Researcher: The target is the putative regulatory protein TetR from Actinomycetes: MTSSTRRPRRTQAQRRDAARAAILETAVRLLAGGGYSNMTLADLGERAGYSRSLAAHYFGSKPKLLAAIIDHVRESSPPSMPDTLRGVGRIETEIIKFFDGLVTDAENIRAYIVIAHEAATSLPELLPMIHEQNVALRTRIEADLREGIRDGTVRPDLEPVSLSIAITTMIRGVAWEWFTDPNLDVMACRQAVLDQVRVLTATTT

The starting minibinder is: SPMREYVRQMYERLRRVAEKKIRFAEASGNEERAAHLREILEGLDEAYAAYRAGEVDEEAVLDYRFKIPPD

Computed backbone of the complex, before any changes:
Amino acid sequence: MTSSTRRPRRTQAQRRDAARAAILETAVRLLAGGGYSNMTLADLGERAGYSRSLAAHYFGSKPKLLAAIIDHVRESSPPSMPDTLRGVGRIETEIIKFFDGLVTDAENIRAYIVIAHEAATSLPELLPMIHEQNVALRTRIEADLREGIRDGTVRPDLEPVSLSIAITTMIRGVAWEWFTDPNLDVMACRQAVLDQVRVLTATTT
Amino acid sequence: SPMREYVRQMYERLRRVAEKKIRFAEASGNEERAAHLREILEGLDEAYAAYRAGEVDEEAVLDYRFKIPPD
């Protein structure tokens, strides 16, 4: 009895999807490793093992490639821990999810940081996409703060909009510190963030 | 249960991440790294099978978040 480990023969559509994904993943690795500024779409295609024309065919331009990477990073998010709590527990779930992404596939986070820098400097047409990605997390945290205020599990004198921004800024700052200091104890930083959120939201009981 | 679904989704993510890194190591000619990653993937698969069988708790699987080496 033989067990076949060979993959089924791919259709043409599957080959195109695989090629696009391979080119995209190669671009992510180059961004994460600092090779972006000299990258051409032609060189990217060759580095991924395809023709010099294929990356331009799929993506069109470097800014459009970077936009596709933003979408890829969003789609690659880790699962959320079970949400059995309200208010602070829901916020903690989002923080844990962010750190799971960071420790399990840091290349996506590094690539996102590079793209955000380009959006702030040389490619402002990307700013709306970066803004939308940043807003999604803080909007969820803002909603959880408001629900916790309504149900008494979060102290009522907080300002939810500014606090949600502060919390998301804290976790993205840890990612930036880790990007520049690979010896950083990321899990200790996660615990410090969780502890601070608990202190900031605690009621007087 | 919500925890069982979370562990399943994390297992599938960790598998995908490990497989991606194996493909990159193979494409780079780094067979020593590819072999190391395959050992980690095998351990992950064994841990998940044991979790499904009720032989270990979720942390046997979830600890693999920290075992897949960076590039």
């Amino acid at each position: 009895m033989t067990s076949s480990t060979r993959r089924p023969r791919r259709t043409q559509a599957q080959r195109r999807d695989a090629a696009r994904a391979a080119i995209l993943e190669t671009a992510v690795r180059l961004l994460a490793g600092g090779g972006y500024s000299n990258m051409t779409l032609a060189d990217l295609g060759e580095r991924a093992g395809y023709s010099r024309s294929l990356a331009a065919h799929y993506f069109g331009s470097k800014p459009k490639l970077l936009a596709a990477i933003i979408d890829h990073v969003r789609e690659s998010s880790p699962p959320s821990m079970p949400d059995t709590l309200r208010g602070v527990g829901r916020i903690e779930t989002e923080i844990i999810k962010f750190f799971d992404g960071l420790v399990t596939d840091a290349e996506n986070i590094r690539a996102y940081i590079v793209i955000a820098h380009e959006a702030a400097t040389s490619l402002p047409e990307l700013l709306p996409m970066i803004h939308e990605q940043n807003v999604a997390l803080r909007t969820r945290i803002e909603a959880d703060l408001r629900e916790g205020i309504r149900d008494g599990t979060v102290r009522p004198d907080l300002e939810p909009v500014s606090l949600s921004i502060a919390i998301t800024t804290m976790i993205r700052g840890v990612a930036w510190e880790w990007f520049t200091d690979p010896n950083l104890d990321v899990m200790a930083c996660r615990q410090a963030v969780l502890d601070q959120v608990r202190v900031l939201t605690a009621t007087t009981t | 249960s919500p925890m069982r679904e979370y562990v399943r989704q994390m297992y599938e993510r960790l598998r995908r991440v490990a497989e991606k890194k194996i493909r990159f190591a193979e494409a780079s000619g780094n067979e020593e790294r590819a072999a190391h990653l395959r050992e980690i993937l095998e351990g992950l698969d064994e841990a998940y099978a044991a979790y499904r069988a009720g032989e270990v708790d979720e942390e046997a699987v979830l600890d693999y978040r920290f075992k897949i080496p960076p590039d």

Modeller: All structures and binding outcomes here are computed rather than measured.

Researcher: Tell me whether R65T leaves the binder binding better or worse than the start.

Modeller: Worse, by prediction. The binder's Arg65, in helix 3, forms a salt bridge with target Asp100 and rests against Thr104. Short, neutral threonine cannot replace that bridge, which may be why the variant has no reliable placement.

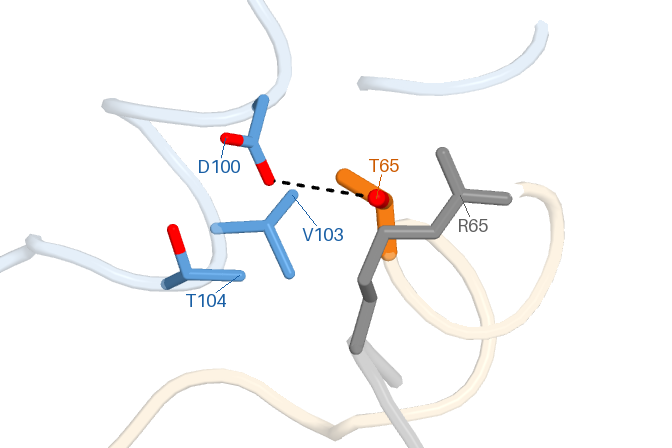
R65T, with the old side chain gray, the new one orange, and target Asp100, Val103 and Thr104 blue. The close-ups each come from a single predicted structure, whose polar contacts are dashed; some don't hold up in repeat predictions, and the text doesn't count them.

Researcher: If M3L+Y6L were adopted, would it be worth keeping?

Modeller: No, predicted binding falls sharply, and the pose becomes uncertain. In binder helix 1, Met3 touches target Pro82, while Tyr6 lies along the target's Pro79 to Pro82 loop and hydrogen-bonds to Asp100. Leucine lacks tyrosine's ring and hydroxyl, though either mutation could contribute.

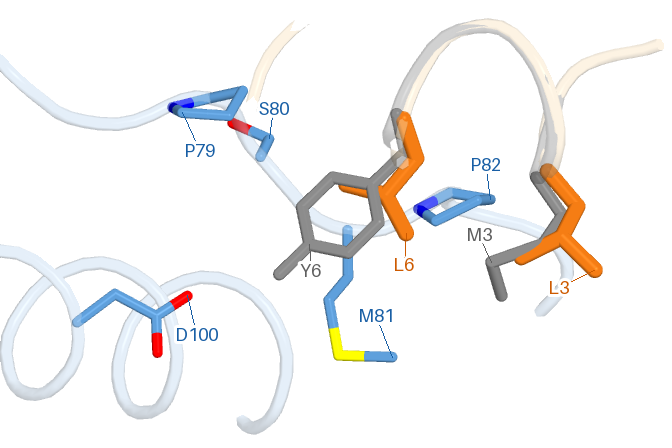
M3L+Y6L overlaid on the earlier pose, beside target Pro79 to Pro82 and Asp100.

Researcher: Does the binder bind better with R13L+K21N?

Modeller: No, it is predicted to be far worse, with no dependable pose. Binder Arg13 hydrogen-bonds to the target's Ser76 backbone and Thr104, which leucine's side chain cannot do. Binder Lys21 has no stable contact, so position 13 is the likelier cause.

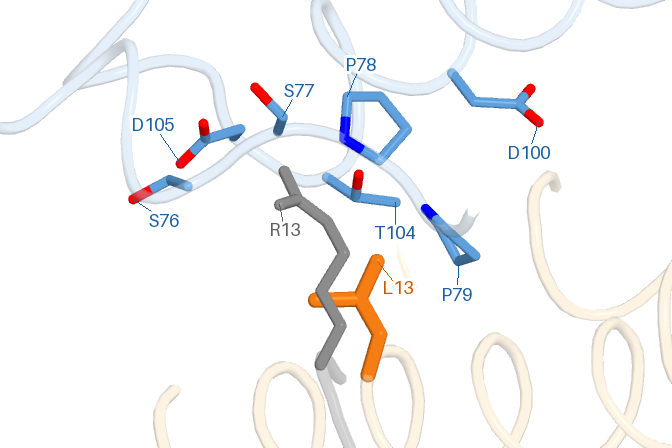
R13L beside target Ser76, Pro78 and Thr104.

Researcher: Would Y6E+D71I be a step backward?

Modeller: Yes, modelled binding worsens greatly, and no clear pose emerges. Glutamate would replace the binder's ring with a negative charge near target Asp100, while isoleucine removes the binder's terminal salt bridge to target Arg29. Both could hurt.

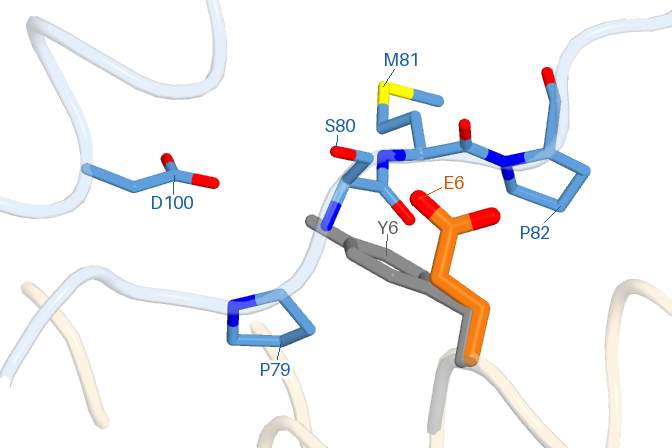
Y6E overlaid on the earlier pose, near target Pro79 to Pro82 and Asp100.

Researcher: Tell me whether R65Y+D71N binds better or worse than the current lead.

Modeller: Far worse, in the prediction. The binder gives up its salt bridges to target Asp100 and Arg29 together, which plausibly explains why its placement is uncertain.

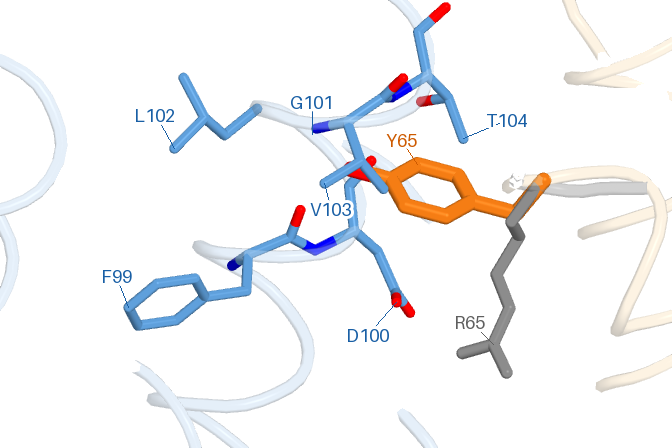
R65Y overlaid on the earlier pose, near target Asp100, Val103 and Thr104.

Researcher: Would K20Y+F24K be worth keeping?

Modeller: No, computed binding drops steeply, without a settled pose. In helix 1, binder Lys20 touches target Glu25 and pairs with Asp105, while binder Phe24 leans on target Arg29. Losing the charge pair, the ring or both may be responsible.

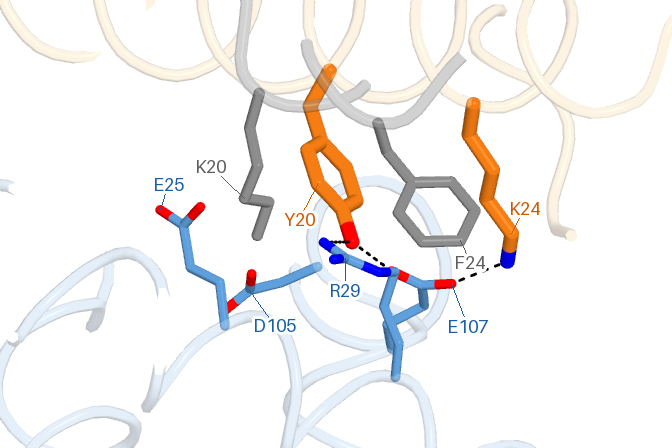
K20Y+F24K with target Glu25, Arg29, Asp105 and Glu107.

Researcher: Does the binder do better with L14N+F24D?

Modeller: No, it is expected to bind far worse, and its pose is unresolved. Binder Leu14 sits against target Thr104, and binder Phe24 against target Arg29. Small polar replacements probably sacrifice packing, even though aspartate could in principle pair with arginine.

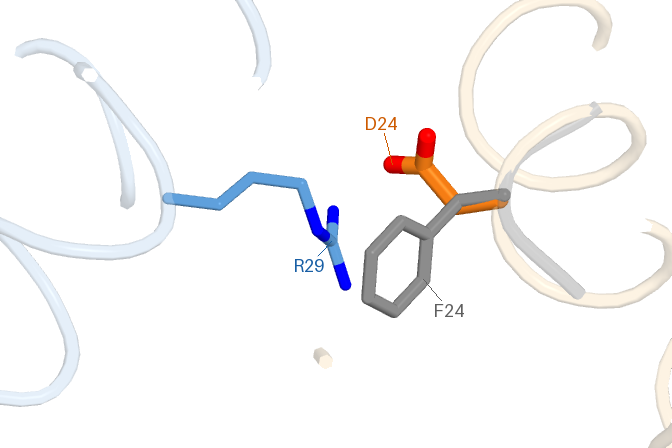
F24D overlaid on the earlier pose, beside target Arg29.

Researcher: Would Y6D+F24N set the binder back?

Modeller: Yes, predicted binding is much weaker, with no trustworthy placement. The binder loses the rings facing the target's proline-rich loop and Arg29, and aspartate may also repel target Asp100. The starting design remains the current lead.

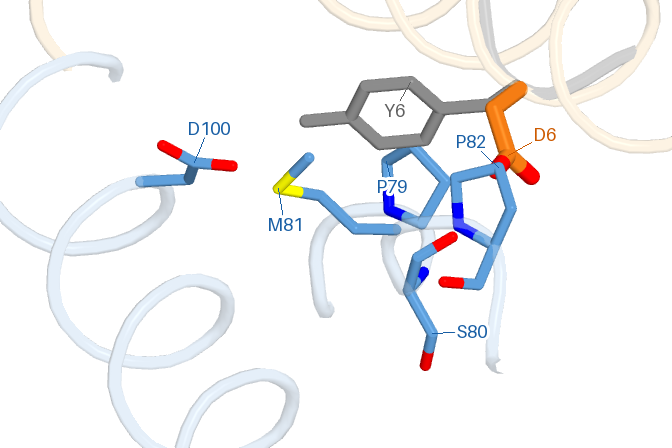
Y6D overlaid on the earlier pose, near target Pro79 to Pro82 and Asp100.

Researcher: Tell me whether Q9K+F66N leaves binding better or worse.

Modeller: Better, by prediction, so this becomes the current lead. Binder Lys9 touches target Pro79 as glutamine did, and binder Asn66 keeps target Met187 but loses its packing against Val103. Binder Arg13 gains packing with target Pro79 and Thr104 and a salt bridge to Asp105, while binder Lys20 loses its contacts. These changes do not clearly explain the gain.

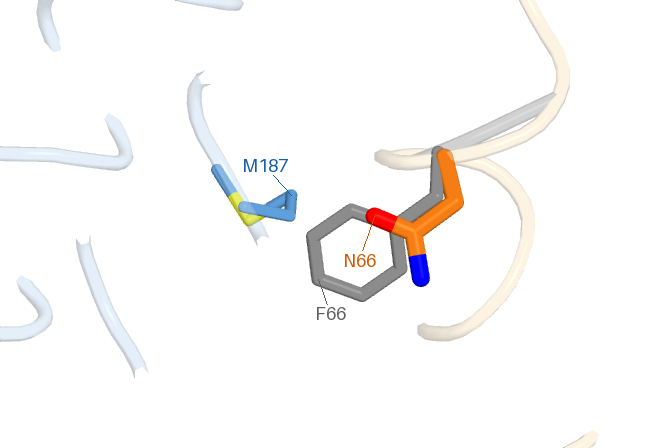
F66N beside target Met187, with the old binder overlaid on the new pose.

Researcher: If M3L+Y6I were adopted, would it be worth keeping?

Modeller: No, modelled binding declines heavily, leaving the pose in doubt. Branched isoleucine probably cannot cover the target's Pro79 to Pro82 loop as the binder's flat Tyr6 does, although binder Met3 changes too.

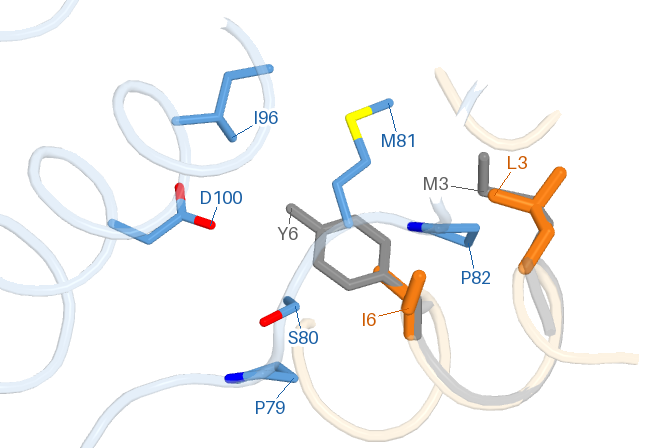
M3L+Y6I overlaid on the earlier pose, near target Pro79 to Pro82, Ile96 and Asp100.

Researcher: Does the binder bind better with R13W?

Modeller: Yes, predicted binding improves, and the mutation is kept. Binder Trp13 retains the hydrogen bond to the target's Ser76 backbone and the packing with Pro78, Pro79 and Thr104, adding Ser77 and Gly101. Its broad ring seems to suit this gap between loop and helix. The pose shifts: binder Lys20 takes back the salt bridge to target Asp105, and binder Tyr6 loses its hydrogen bond to target Asp100.

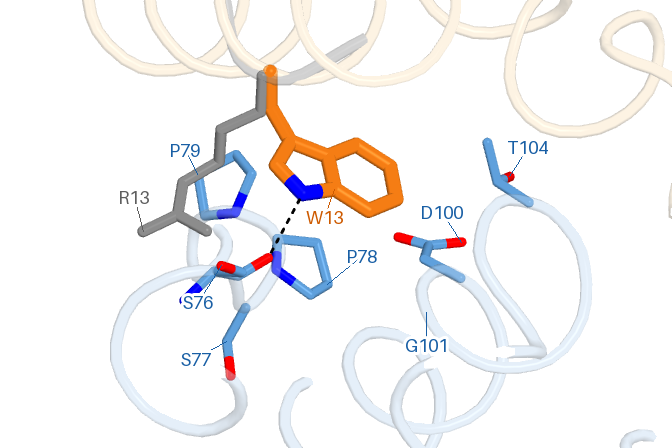
R13W among target Ser76 to Pro79, Gly101 and Thr104, with the old binder overlaid on the new pose.

Researcher: Would S28D+D71N be a step backward?

Modeller: No, a predicted step forward, and both are carried on. Binder position 28, previously without a steady partner, now forms a salt bridge with target Arg29. Binder Asn71 gives up that pairing, sheds a negative charge near target Glu107 and hydrogen-bonds to target Arg110. Binder Lys21 and Pro70 also gain hydrogen bonds to the target's backbone. Moving the acid may help, but neither mutation is tested alone.

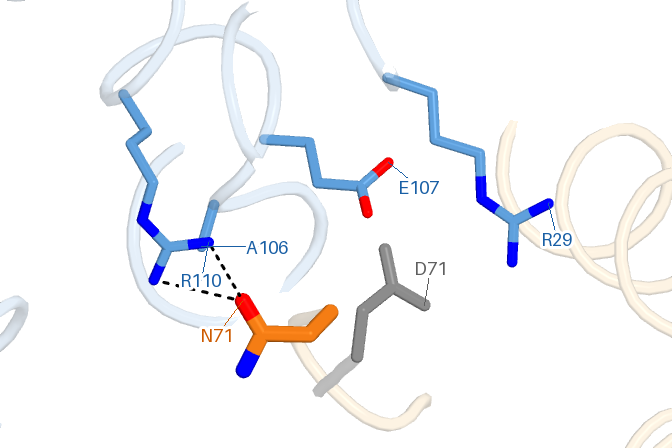
D71N with target Arg29, Ala106, Glu107 and Arg110.

Researcher: Tell me whether R65A+I68V binds better or worse than the current lead.

Modeller: Worse, as computed. Binder Ala65 keeps the backbone hydrogen bond to target Thr104, and binder Val68 touches that threonine as isoleucine did. What disappears is arginine's packing and salt bridge with target Asp100, the likely cause.

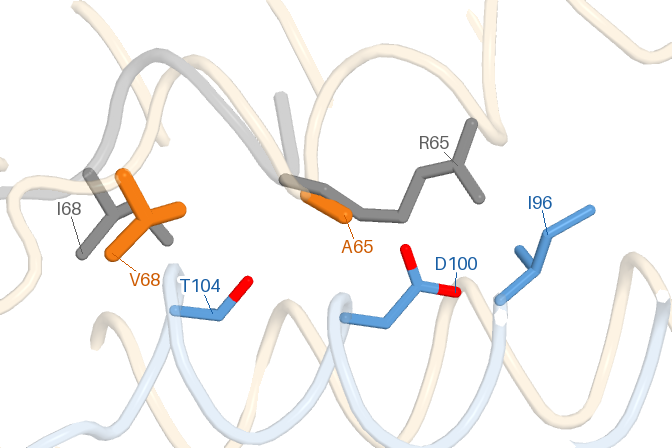
R65A+I68V near target Ile96, Asp100 and Thr104.

Researcher: Would R23H+N66F be worth adopting?

Modeller: Yes, predicted binding improves, making this the current lead. Binder His23 drops arginine's salt bridge to target Glu25, while the restored Phe66 settles against target Val103 and Met187, which asparagine only grazed. A ring should suit that hydrophobic patch, but an earlier variant improved while removing it, so the credit is uncertain.

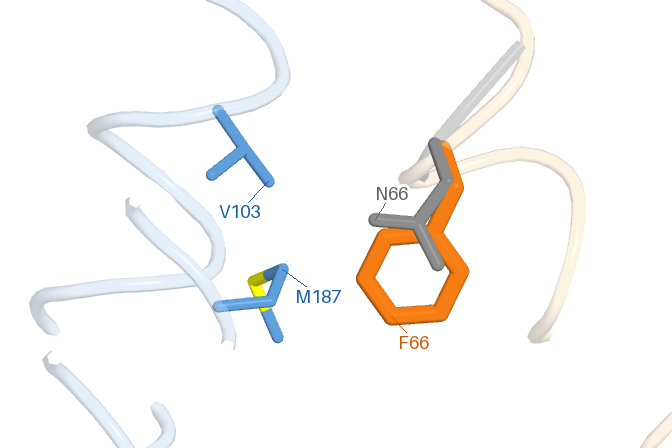
N66F beside target Val103 and Met187.

Researcher: Does the binder bind better with W13Y+F24R?

Modeller: No, about the same in the prediction, so the current lead stays. Binder Tyr13 still covers the target loop, trading the hydrogen bond to Ser76 for one to Thr104. Binder Arg24 still touches target Arg29, despite their like charges, but loses Glu25 and Thr26. Both mutations may be tolerated, or their effects may cancel.

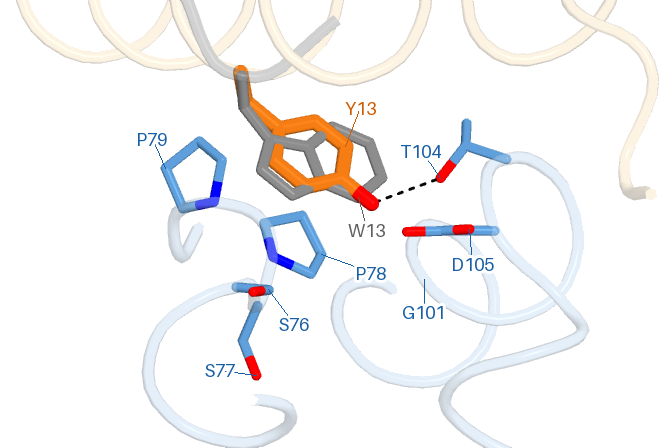
W13Y with target Ser76 to Pro79, Gly101 and Thr104.

Researcher: Which design is best overall?

Modeller: The one carrying Q9K+R13W+R23H+S28D+D71N, with a confidently modelled interface and far better predicted binding than the start: SPMREYVRKMYEWLRRVAEKKIHFAEADGNEERAAHLREILEGLDEAYAAYRAGEVDEEAVLDYRFKIPPN

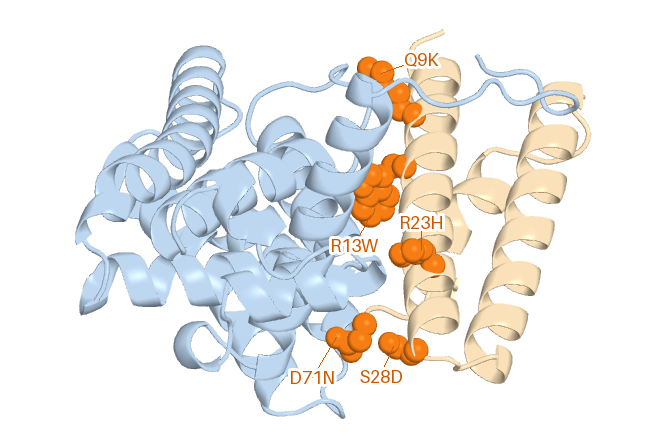
The final complex, with the target pale blue, the binder pale orange and side chains that differ from the start as orange spheres.

Researcher: What does this target want from a binder?

Modeller: The predictions favor aromatic rings along the target's Ser76 to Pro82 stretch: tyrosine at binder position 6, and a ring that can hydrogen-bond at 13, tryptophan or perhaps tyrosine. They also favor complementary charges, with binder Arg65 facing target Asp100, binder Lys20 facing target Glu25 and Asp105, and binder Asp28 facing target Arg29. The binder's Phe24 and Phe66 add packing, though neither proves indispensable.

They disfavor aliphatic or acidic residues at binder position 6, leucine at 13, small polar residues at 14 and 24, and giving up Arg65. Only positions 13 and 65 have evidence from single mutations; the rest is inferred from pairs.